# Shaping a minibinder against a tape measure protein

The binder covered a mostly helical surface on a tape measure protein from an unclassified Pseudonocardia, possibly a single domain of it. That surface mixed methionines, leucines and valines with polar side chains and a short loop. All structures and binding effects described here were computed, not observed.

Target sequence: MTLTGLYGSAQDAGDMMERLKRLSSNSPIEYQAYAKASQQLAYMGVKGQQAEDVLRNVGASITNAGGDSSAMERANDALLRMVNSGRVYASDLQQLS

Starting minibinder, 69 residues: SEEEVERLVQRLALRYVGHVLGKEQKGEKVSFSLESLKAYFAGENPPDEILERAFEDAKELLEAIREPQ

Modelled complex:
């Protein structure tokens, strides 16, 4: 699902993409990692300025600890687990066993 | 609705993690605990069960953020 679909408007999604570009330009964390995180936040209903604030603080914590995009990818895995917490499918359980 | 409850729990967890990390970035003291989470949301009065679930989600997210590599 695209950011436009999750936001319900091309303008709101475009505004968020500009926020993500600003976050990545001030950080060793790449735009793609921020964009993936933003999609997970949008699935959970966290959008716009609220999403930017969360991502800024998470990204700053990662970079203050010496991390980069691979540390953000681990945070994205945790976000994905949160999105799916009530939606575990039988095929997913079979993969884990 | 069960989906709305899950989304509320997730939103509270995200807000709390962002709050804790933001305070740490500014060099301010902040506890990461169920008690401090309850205090942070005291004006909103969520049920204790919701707050407890939000804390567990916040703990998992924060652990993932802080793993070294």
């Amino acid at each position: 699902m695209t950011l436009t679909g999750l936001y319900g408007s091309a303008q709101d999604a475009g505004d968020m993409m500009e926020r993500l570009k600003r976050l990545s330009s001030n950080s060793p964390i790449e735009y793609q990692a921020y964009a993936k995180a933003s999609q997970q936040l949008a699935y959970m209903g966290v959008k716009g300025q609220q999403a930017e604030d969360v991502l800024r603080n998470v990204g700053a914590s990662i970079t203050n600890a010496g991390g980069d995009s691979s540390a953000m990818e681990r945070a994205n895995d945790a976000l994905l687990r949160m999105v799916n917490s009530g939606r575990v499918y039988a095929s997913d359980l079979q993969q884990l066993s | 609705s069960e989906e709305e409850v899950e989304r509320l729990v997730q939103r509270l967890a995200l807000r709390y993690v962002g709050h804790v990390l933001g305070k740490e970035q500014k060099g301010e003291k902040v506890s990461f605990s169920l008690e401090s989470l309850k205090a942070y949301f005291a004006g909103e009065n969520p049920p204790d069960e919701i707050l407890e679930r939000a804390f567990e989600d916040a703990k998992e997210l924060l652990e993932a953020i802080r793993e070294p590599q």

The binder's first helix ran across the target's L41, M44, G45, N57, V58, A60, S61 and M82. Its third helix met the target's V58, L79 and M82, and its tail reached R74. Each candidate carried one or more swaps in the binder and was compared with the parent, the best design up to that point.

## 1. Q25N+E67P

Binder Q25, in the first helix, rested on target A60, while E67, in the tail, hydrogen-bonded through its backbone to target R74. The variant was predicted to bind far more strongly than the start and became the parent.

N25 lay against the target's A60 and S61 and hydrogen-bonded to N64 and the backbone of N57. P67 traded the R74 bond for packing on target A65. The shorter amide seemed well placed, and proline may have stiffened the tail, but their contributions could not be separated.

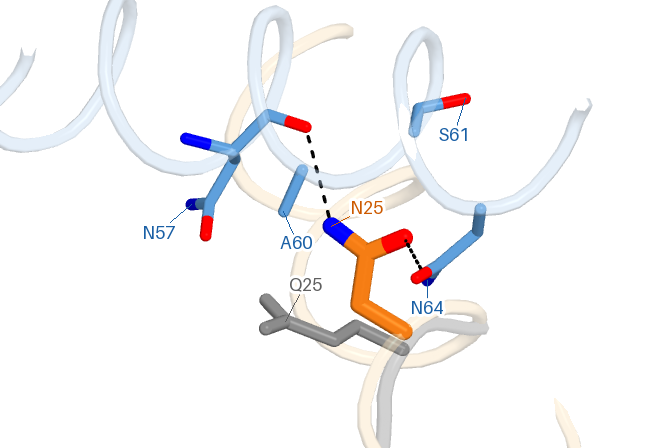
Q25N beside target N57, A60, S61 and N64, with the old side chain gray, the new one orange and target residues blue. Dashes in these pictures mark polar contacts in a single prediction; the text counts only contacts that most of the models share.

## 2. N25F

Binder N25 held two hydrogen bonds, to target N64 and the N57 backbone. Checked in silico, N25F looked like a large downgrade, and the parent stayed.

No reliable bound arrangement emerged. A phenyl ring cannot replace the amide's hydrogen bonds, and it was probably too bulky here as well.

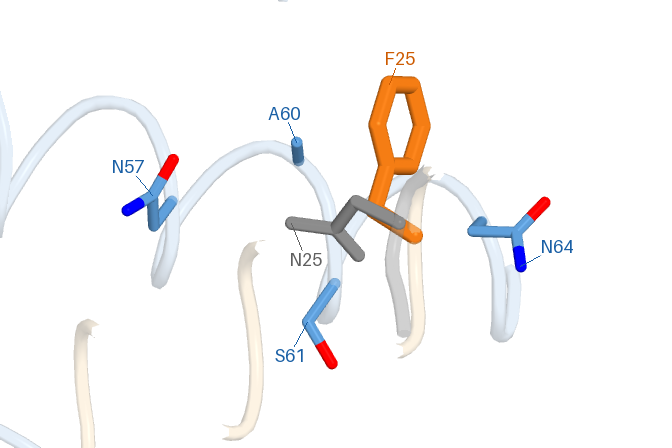
N25F near target N57, A60, S61 and N64.

## 3. R11Y+N25T

Binder R11, in the first helix, lay on the target's G45 and V46 loop, while N25 bridged target N57 and N64. Taken as a pair, these swaps were expected to bind much less tightly and were dropped.

The binder could not be placed with confidence. Losing the flexible arginine, the amide or both could have been responsible.

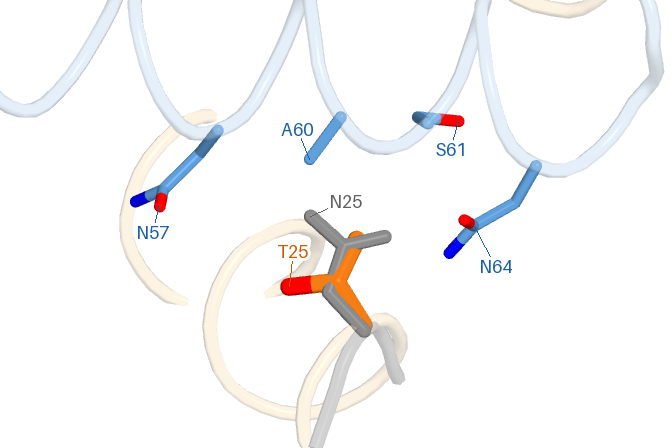
N25T with target N57, A60, S61 and N64.

## 4. L21E

Binder L21, one helical turn before N25, packed against target N57, V58 and S61. Predicted binding after L21E was far weaker, so leucine stayed.

The model found no convincing placement. Glutamate would plausibly remove hydrophobic contact with target V58 and bury a charge without a partner.

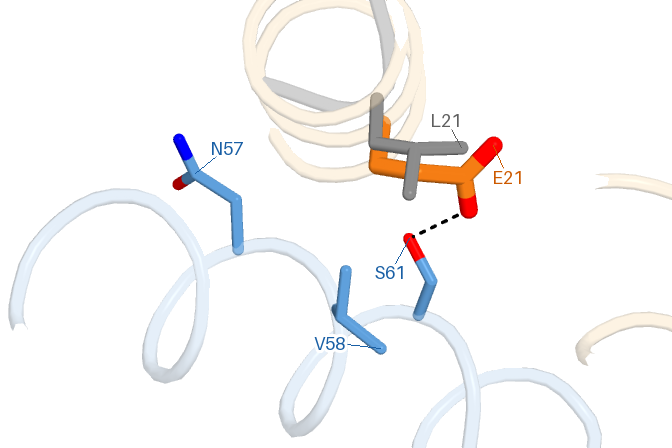
L21E beside target N57, V58 and S61.

## 5. Q10Y

Binder Q10, in the first helix, touched target M44 and M82 and hydrogen-bonded to the M82 backbone. Calculations for Q10Y suggested much poorer binding, and it was rejected.

Y10 kept both methionine contacts but lost the hydrogen bond. Binder E6 gained a salt bridge to target R87, while binder E2 left target Y89. Packing alone apparently could not replace glutamine's polar tip.

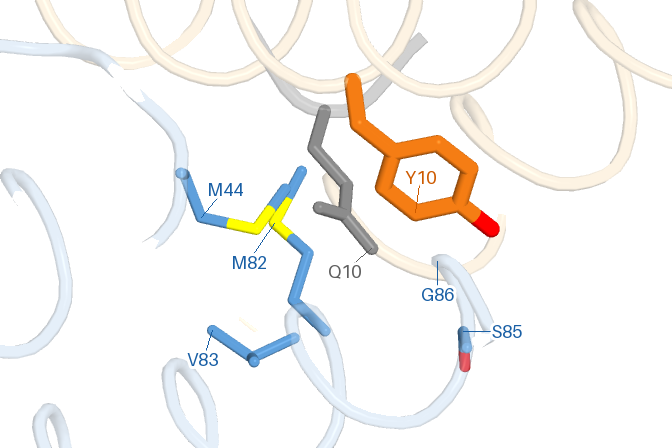
Q10Y among target M44, M82, V83, S85 and G86.

## 6. R7Y+Q10M

Binder R7 only grazed target Y43 and M44; a turn away, Q10 touched both methionines and bonded to the M82 backbone. This variant was expected to bind far more weakly, and the parent remained.

Y7 packed on target M44, and M10 on M44 and M82. Binder R11 gained a bond to target M44's backbone, and binder E60 and L61 reached M82, while E2 lost target Y89. The missing hydrogen bond at position 10 was again a suspect, though R7Y could have contributed.

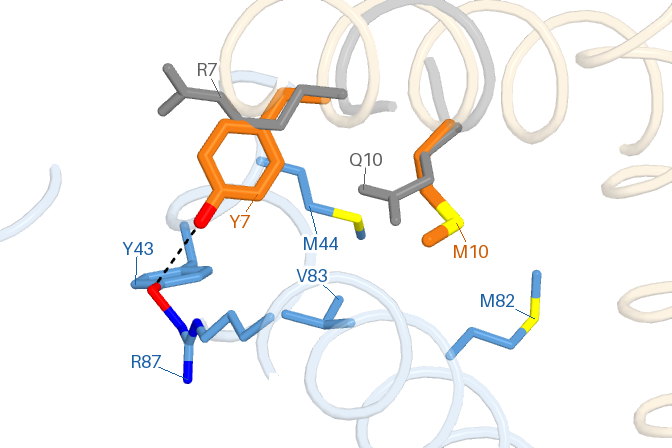
R7Y+Q10M near target Y43, M44, M82, V83 and R87.

## 7. N25D

Binder N25 packed on target A60 and S61 between its two hydrogen bonds. In silico, N25D looked like a major step down and was set aside.

D25 retained only the bond to target N64. Aspartate has nearly asparagine's shape but cannot donate a hydrogen bond to a backbone carbonyl, which probably explained the lost link to target N57. Its charge may have added a penalty.

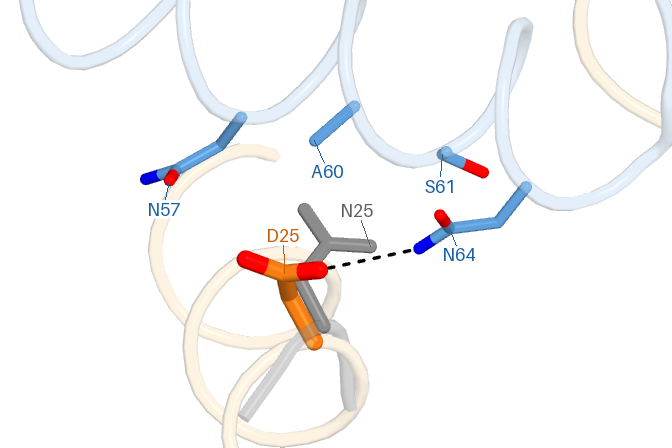
N25D alongside target N57, A60, S61 and N64.

## 8. R11M

Binder R11 rested on target G45 and V46. On its own, R11M was predicted to bind less tightly, so arginine was kept.

M11 touched the same two residues, although binder E2 lost target Y89. The local contacts did not explain the decline.

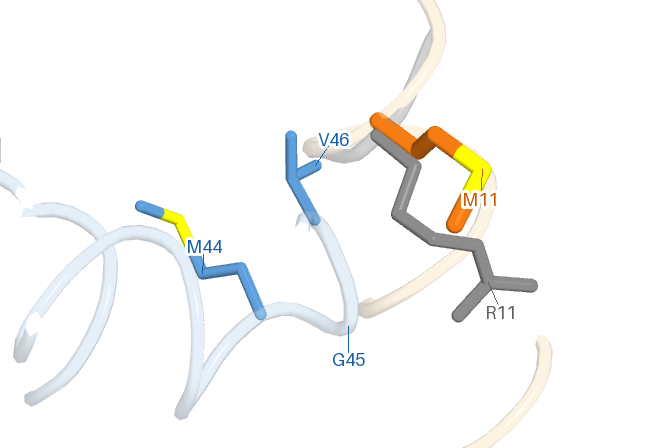
R11M by target M44, G45 and V46.

## 9. G18N

Binder G18, in the first helix, met target N57 through a backbone hydrogen bond. Modelled binding after G18N was stronger, and this candidate became the parent.

N18 hydrogen-bonded to target N57 and packed on D53 and V54. Binder L14, L61 and A64 gained contacts with target M82, A75 and R74, respectively, while R11 lost target V46. Asparagine likely filled space that glycine left empty while still offering a polar partner.

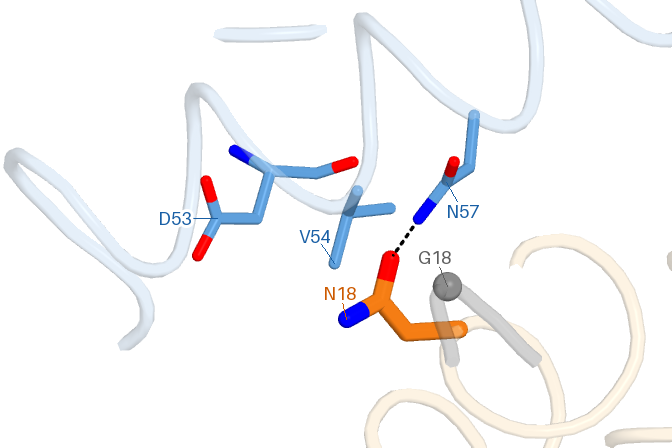
G18N against target D53, V54 and N57.

## 10. Q10K+N18G

Binder Q10 bonded to target M82's backbone amid the methionines, and N18 engaged target D53, V54 and N57. The computed result suggested poorer binding, and neither swap was kept.

K10 preserved glutamine's contacts, whereas G18 offered only its backbone bond. Binder R11 regained target V46, but the third helix lost contacts with target R74, A75 and M82. Undoing G18N could account for the decline, leaving lysine's effect unresolved.

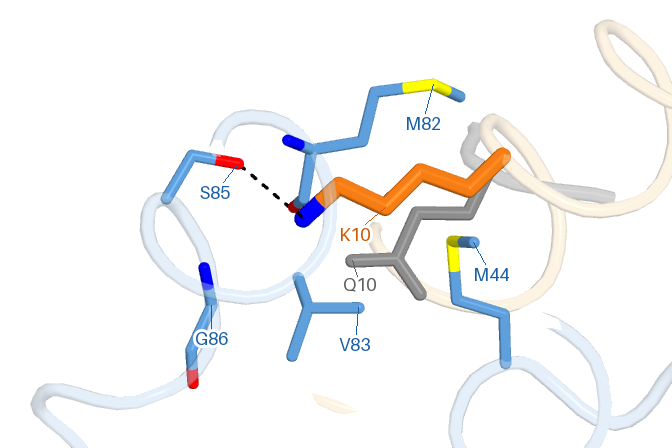
Q10K with target M44, M82, V83, S85 and G86.

## 11. N25T

In this parent, binder N25 touched target A60 and bonded to N64 and the N57 backbone. The N25T variant was predicted to bind more weakly, so asparagine stayed.

T25 kept only the A60 contact. Its hydroxyl, close to the backbone, apparently could not reach either partner. Threonine thus appeared unfavorable even without R11Y.

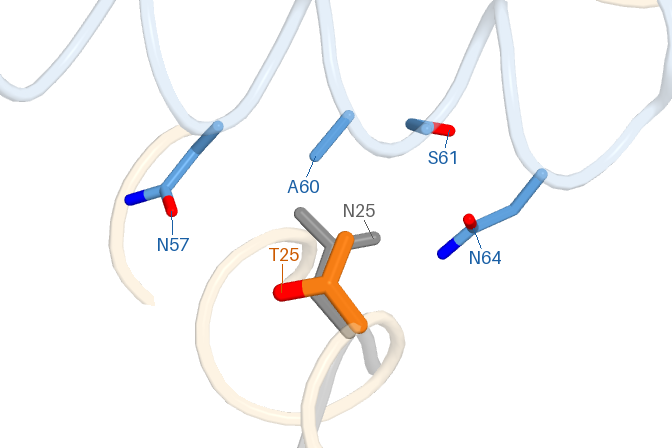
N25T facing target N57, A60, S61 and N64.

## 12. Q10R+N25V

Binder Q10 and N25 each hydrogen-bonded to the target backbone, at M82 and N57 respectively. Checked computationally, the pair looked like a downgrade and was discarded.

R10 maintained glutamine's packing and hydrogen bond. V25 touched target A60 and S61 but made no hydrogen bonds, making it the likelier cause, although neither swap was isolated.

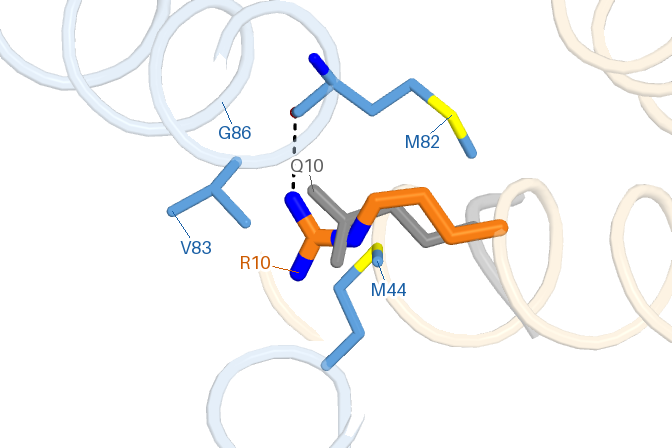
Q10R near target M44, M82, V83 and G86.

## 13. R53K

Binder R53, in the third helix, had no lasting contact with the target. Taken alone, R53K was expected to bind about as tightly as the parent, which was retained.

K53 hydrogen-bonded to target S85 and packed on S85 and Y89. Binder E2, V5 and E6 picked up target Q94, A90 and R87, while E2 lost Y89 and binder N18 lost target D53. These mostly peripheral changes seemingly offered no net benefit.

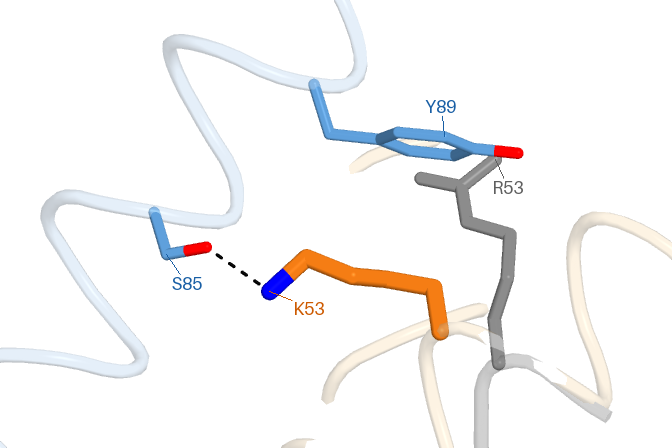
R53K beside target S85 and Y89.

## 14. L14V

Binder L14, in the first helix, packed on target L41, M44 and M82. Predicted binding after L14V was stronger, making this the new parent.

V14 touched target L41 and V54. Binder R11 now packed on target M44 and V46 and hydrogen-bonded to the M44 backbone, while binder N18 lost target D53. The smaller hydrophobic side chain may have let the helix settle closer to the target's loop.

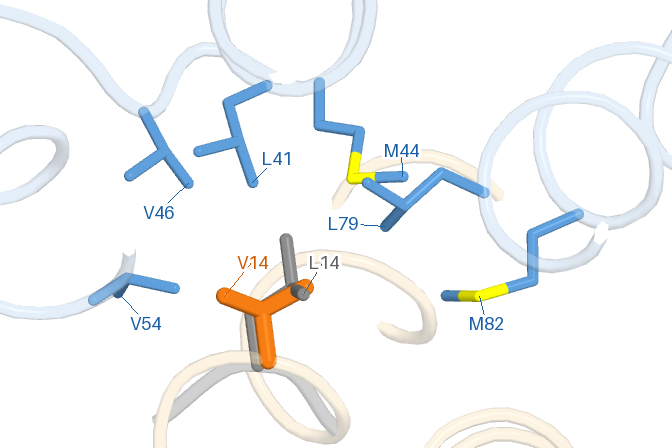
L14V among target L41, M44, V46, V54, L79 and M82.

## 15. N25Y

Binder N25 still touched target A60 and bonded to the N57 backbone, though its bond to target N64 was absent in this parent. Calculations on N25Y pointed to much poorer binding, and it was rejected.

As with phenylalanine, no dependable complex emerged. An aromatic ring seemed too large here, even with a hydroxyl.

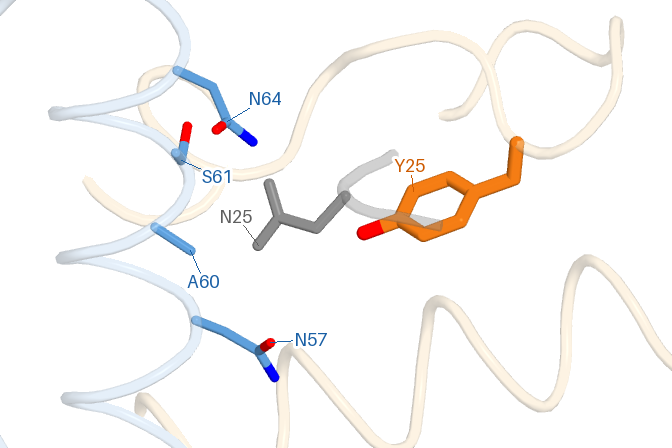
N25Y laid onto the earlier design's pose, with target N57, A60, S61 and N64.

## 16. Q10R+N25L

Binder Q10 sat on target M44 and M82 with its bond to the M82 backbone, and N25 linked to target N57 beside A60. This variant was expected to show weaker binding, so the parent stood.

R10 kept those contacts and added a bond to target V83's backbone. Binder R7 bonded to target Y43's backbone, while R11 lost target G45. L25 packed on target N57 and A60 without hydrogen bonding. That loss fitted the earlier results at position 25, but arginine's share remained unknown.

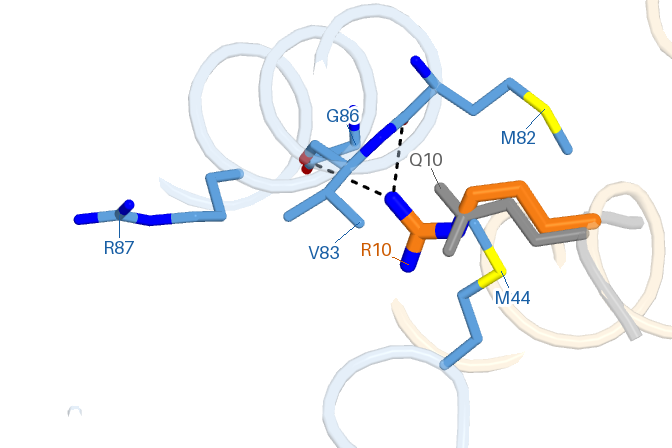
Q10R beside target M44, M82, V83, G86 and R87.

## 17. V5E

Binder V5, early in the first helix, made no consistent target contact. In silico, V5E looked like a wash and was not carried forward.

E5 also stayed clear of the target, probably explaining why the added charge mattered so little.

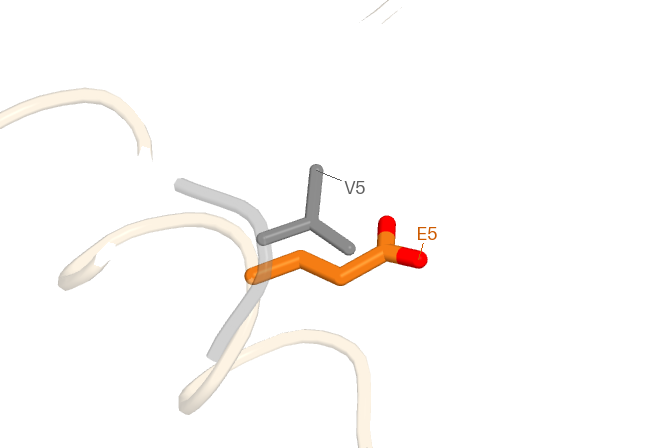
V5E, with no target residue close enough to draw.

## 18. A64N+R66P

Binder A64, late in the third helix, touched target R74 and bonded to it through its backbone; R66, in the tail, had no regular partner. Together, the swaps were predicted to bind about as tightly as the parent, which remained.

The binder's new N64 packed on target A78 instead of R74, and P66 met target I62 and A65. Binder N25 gained a bond to target S61, which L21 no longer touched, and binder L61 exchanged target A75 for M82. Gains and losses may have cancelled.

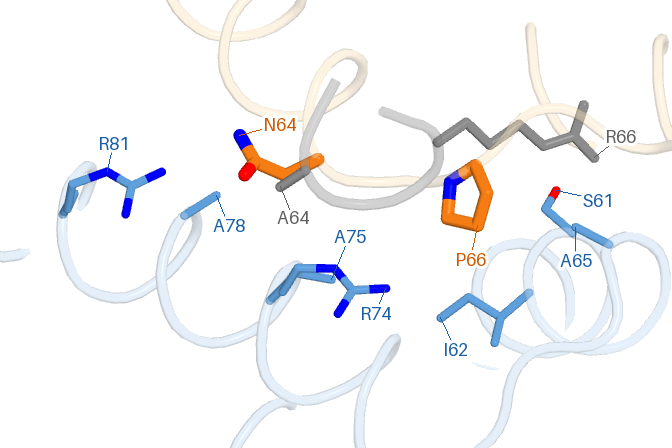
A64N+R66P near target S61, I62, A65, R74, A75, A78 and R81.

## The resulting design

Candidate 14 was the overall best, carrying L14V+G18N+Q25N+E67P. It was predicted to bind far better than the start, with a confidently modelled interface.

Final sequence: SEEEVERLVQRLAVRYVNHVLGKENKGEKVSFSLESLKAYFAGENPPDEILERAFEDAKELLEAIRPPQ

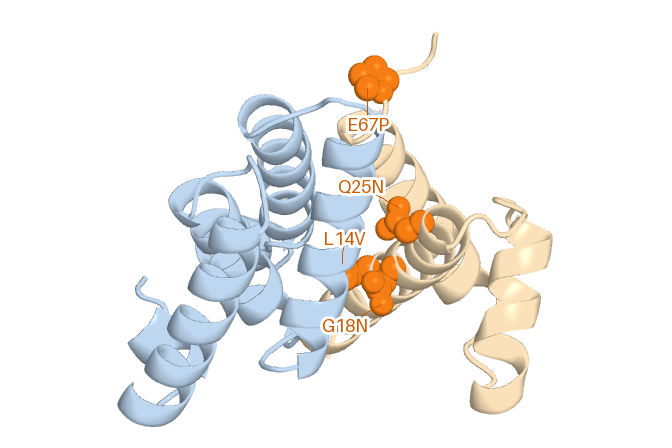
The final complex, with the target pale blue, the binder pale orange and side chains differing from the start as orange spheres.

## What this target wants

The predictions favored a first helix that combined compact hydrophobic side chains with well-placed amides. Binder V14 suited target L41 and V54, and L21 suited target N57, V58 and S61. On either side of L21, asparagines at 18 and 25 hydrogen-bonded to target N57. Position 25 appeared especially selective: aromatic rings, aspartate and threonine all fared worse, as did pairs containing valine or leucine.

At binder position 10, the models favored glutamine, which packed on target M44 and M82 while bonding to the M82 backbone. Lysine and arginine kept that bond but were never tested alone. At 11, arginine was preferred over methionine beside the target's loop.

The third helix supplied hydrophobic contacts from L61 to target A75 and L79 and from I65 to target V58. Binder D57 touched target M82, E60 formed a salt bridge with target R81, and A64 met target R74. Most of these positions were never varied, and P67 was never assessed separately.

The predictions argued against glutamate at 21, tyrosine at 10, a return to glycine at 18 and replacing the amide at 25. Extra contacts at the edges brought no clear predicted gain.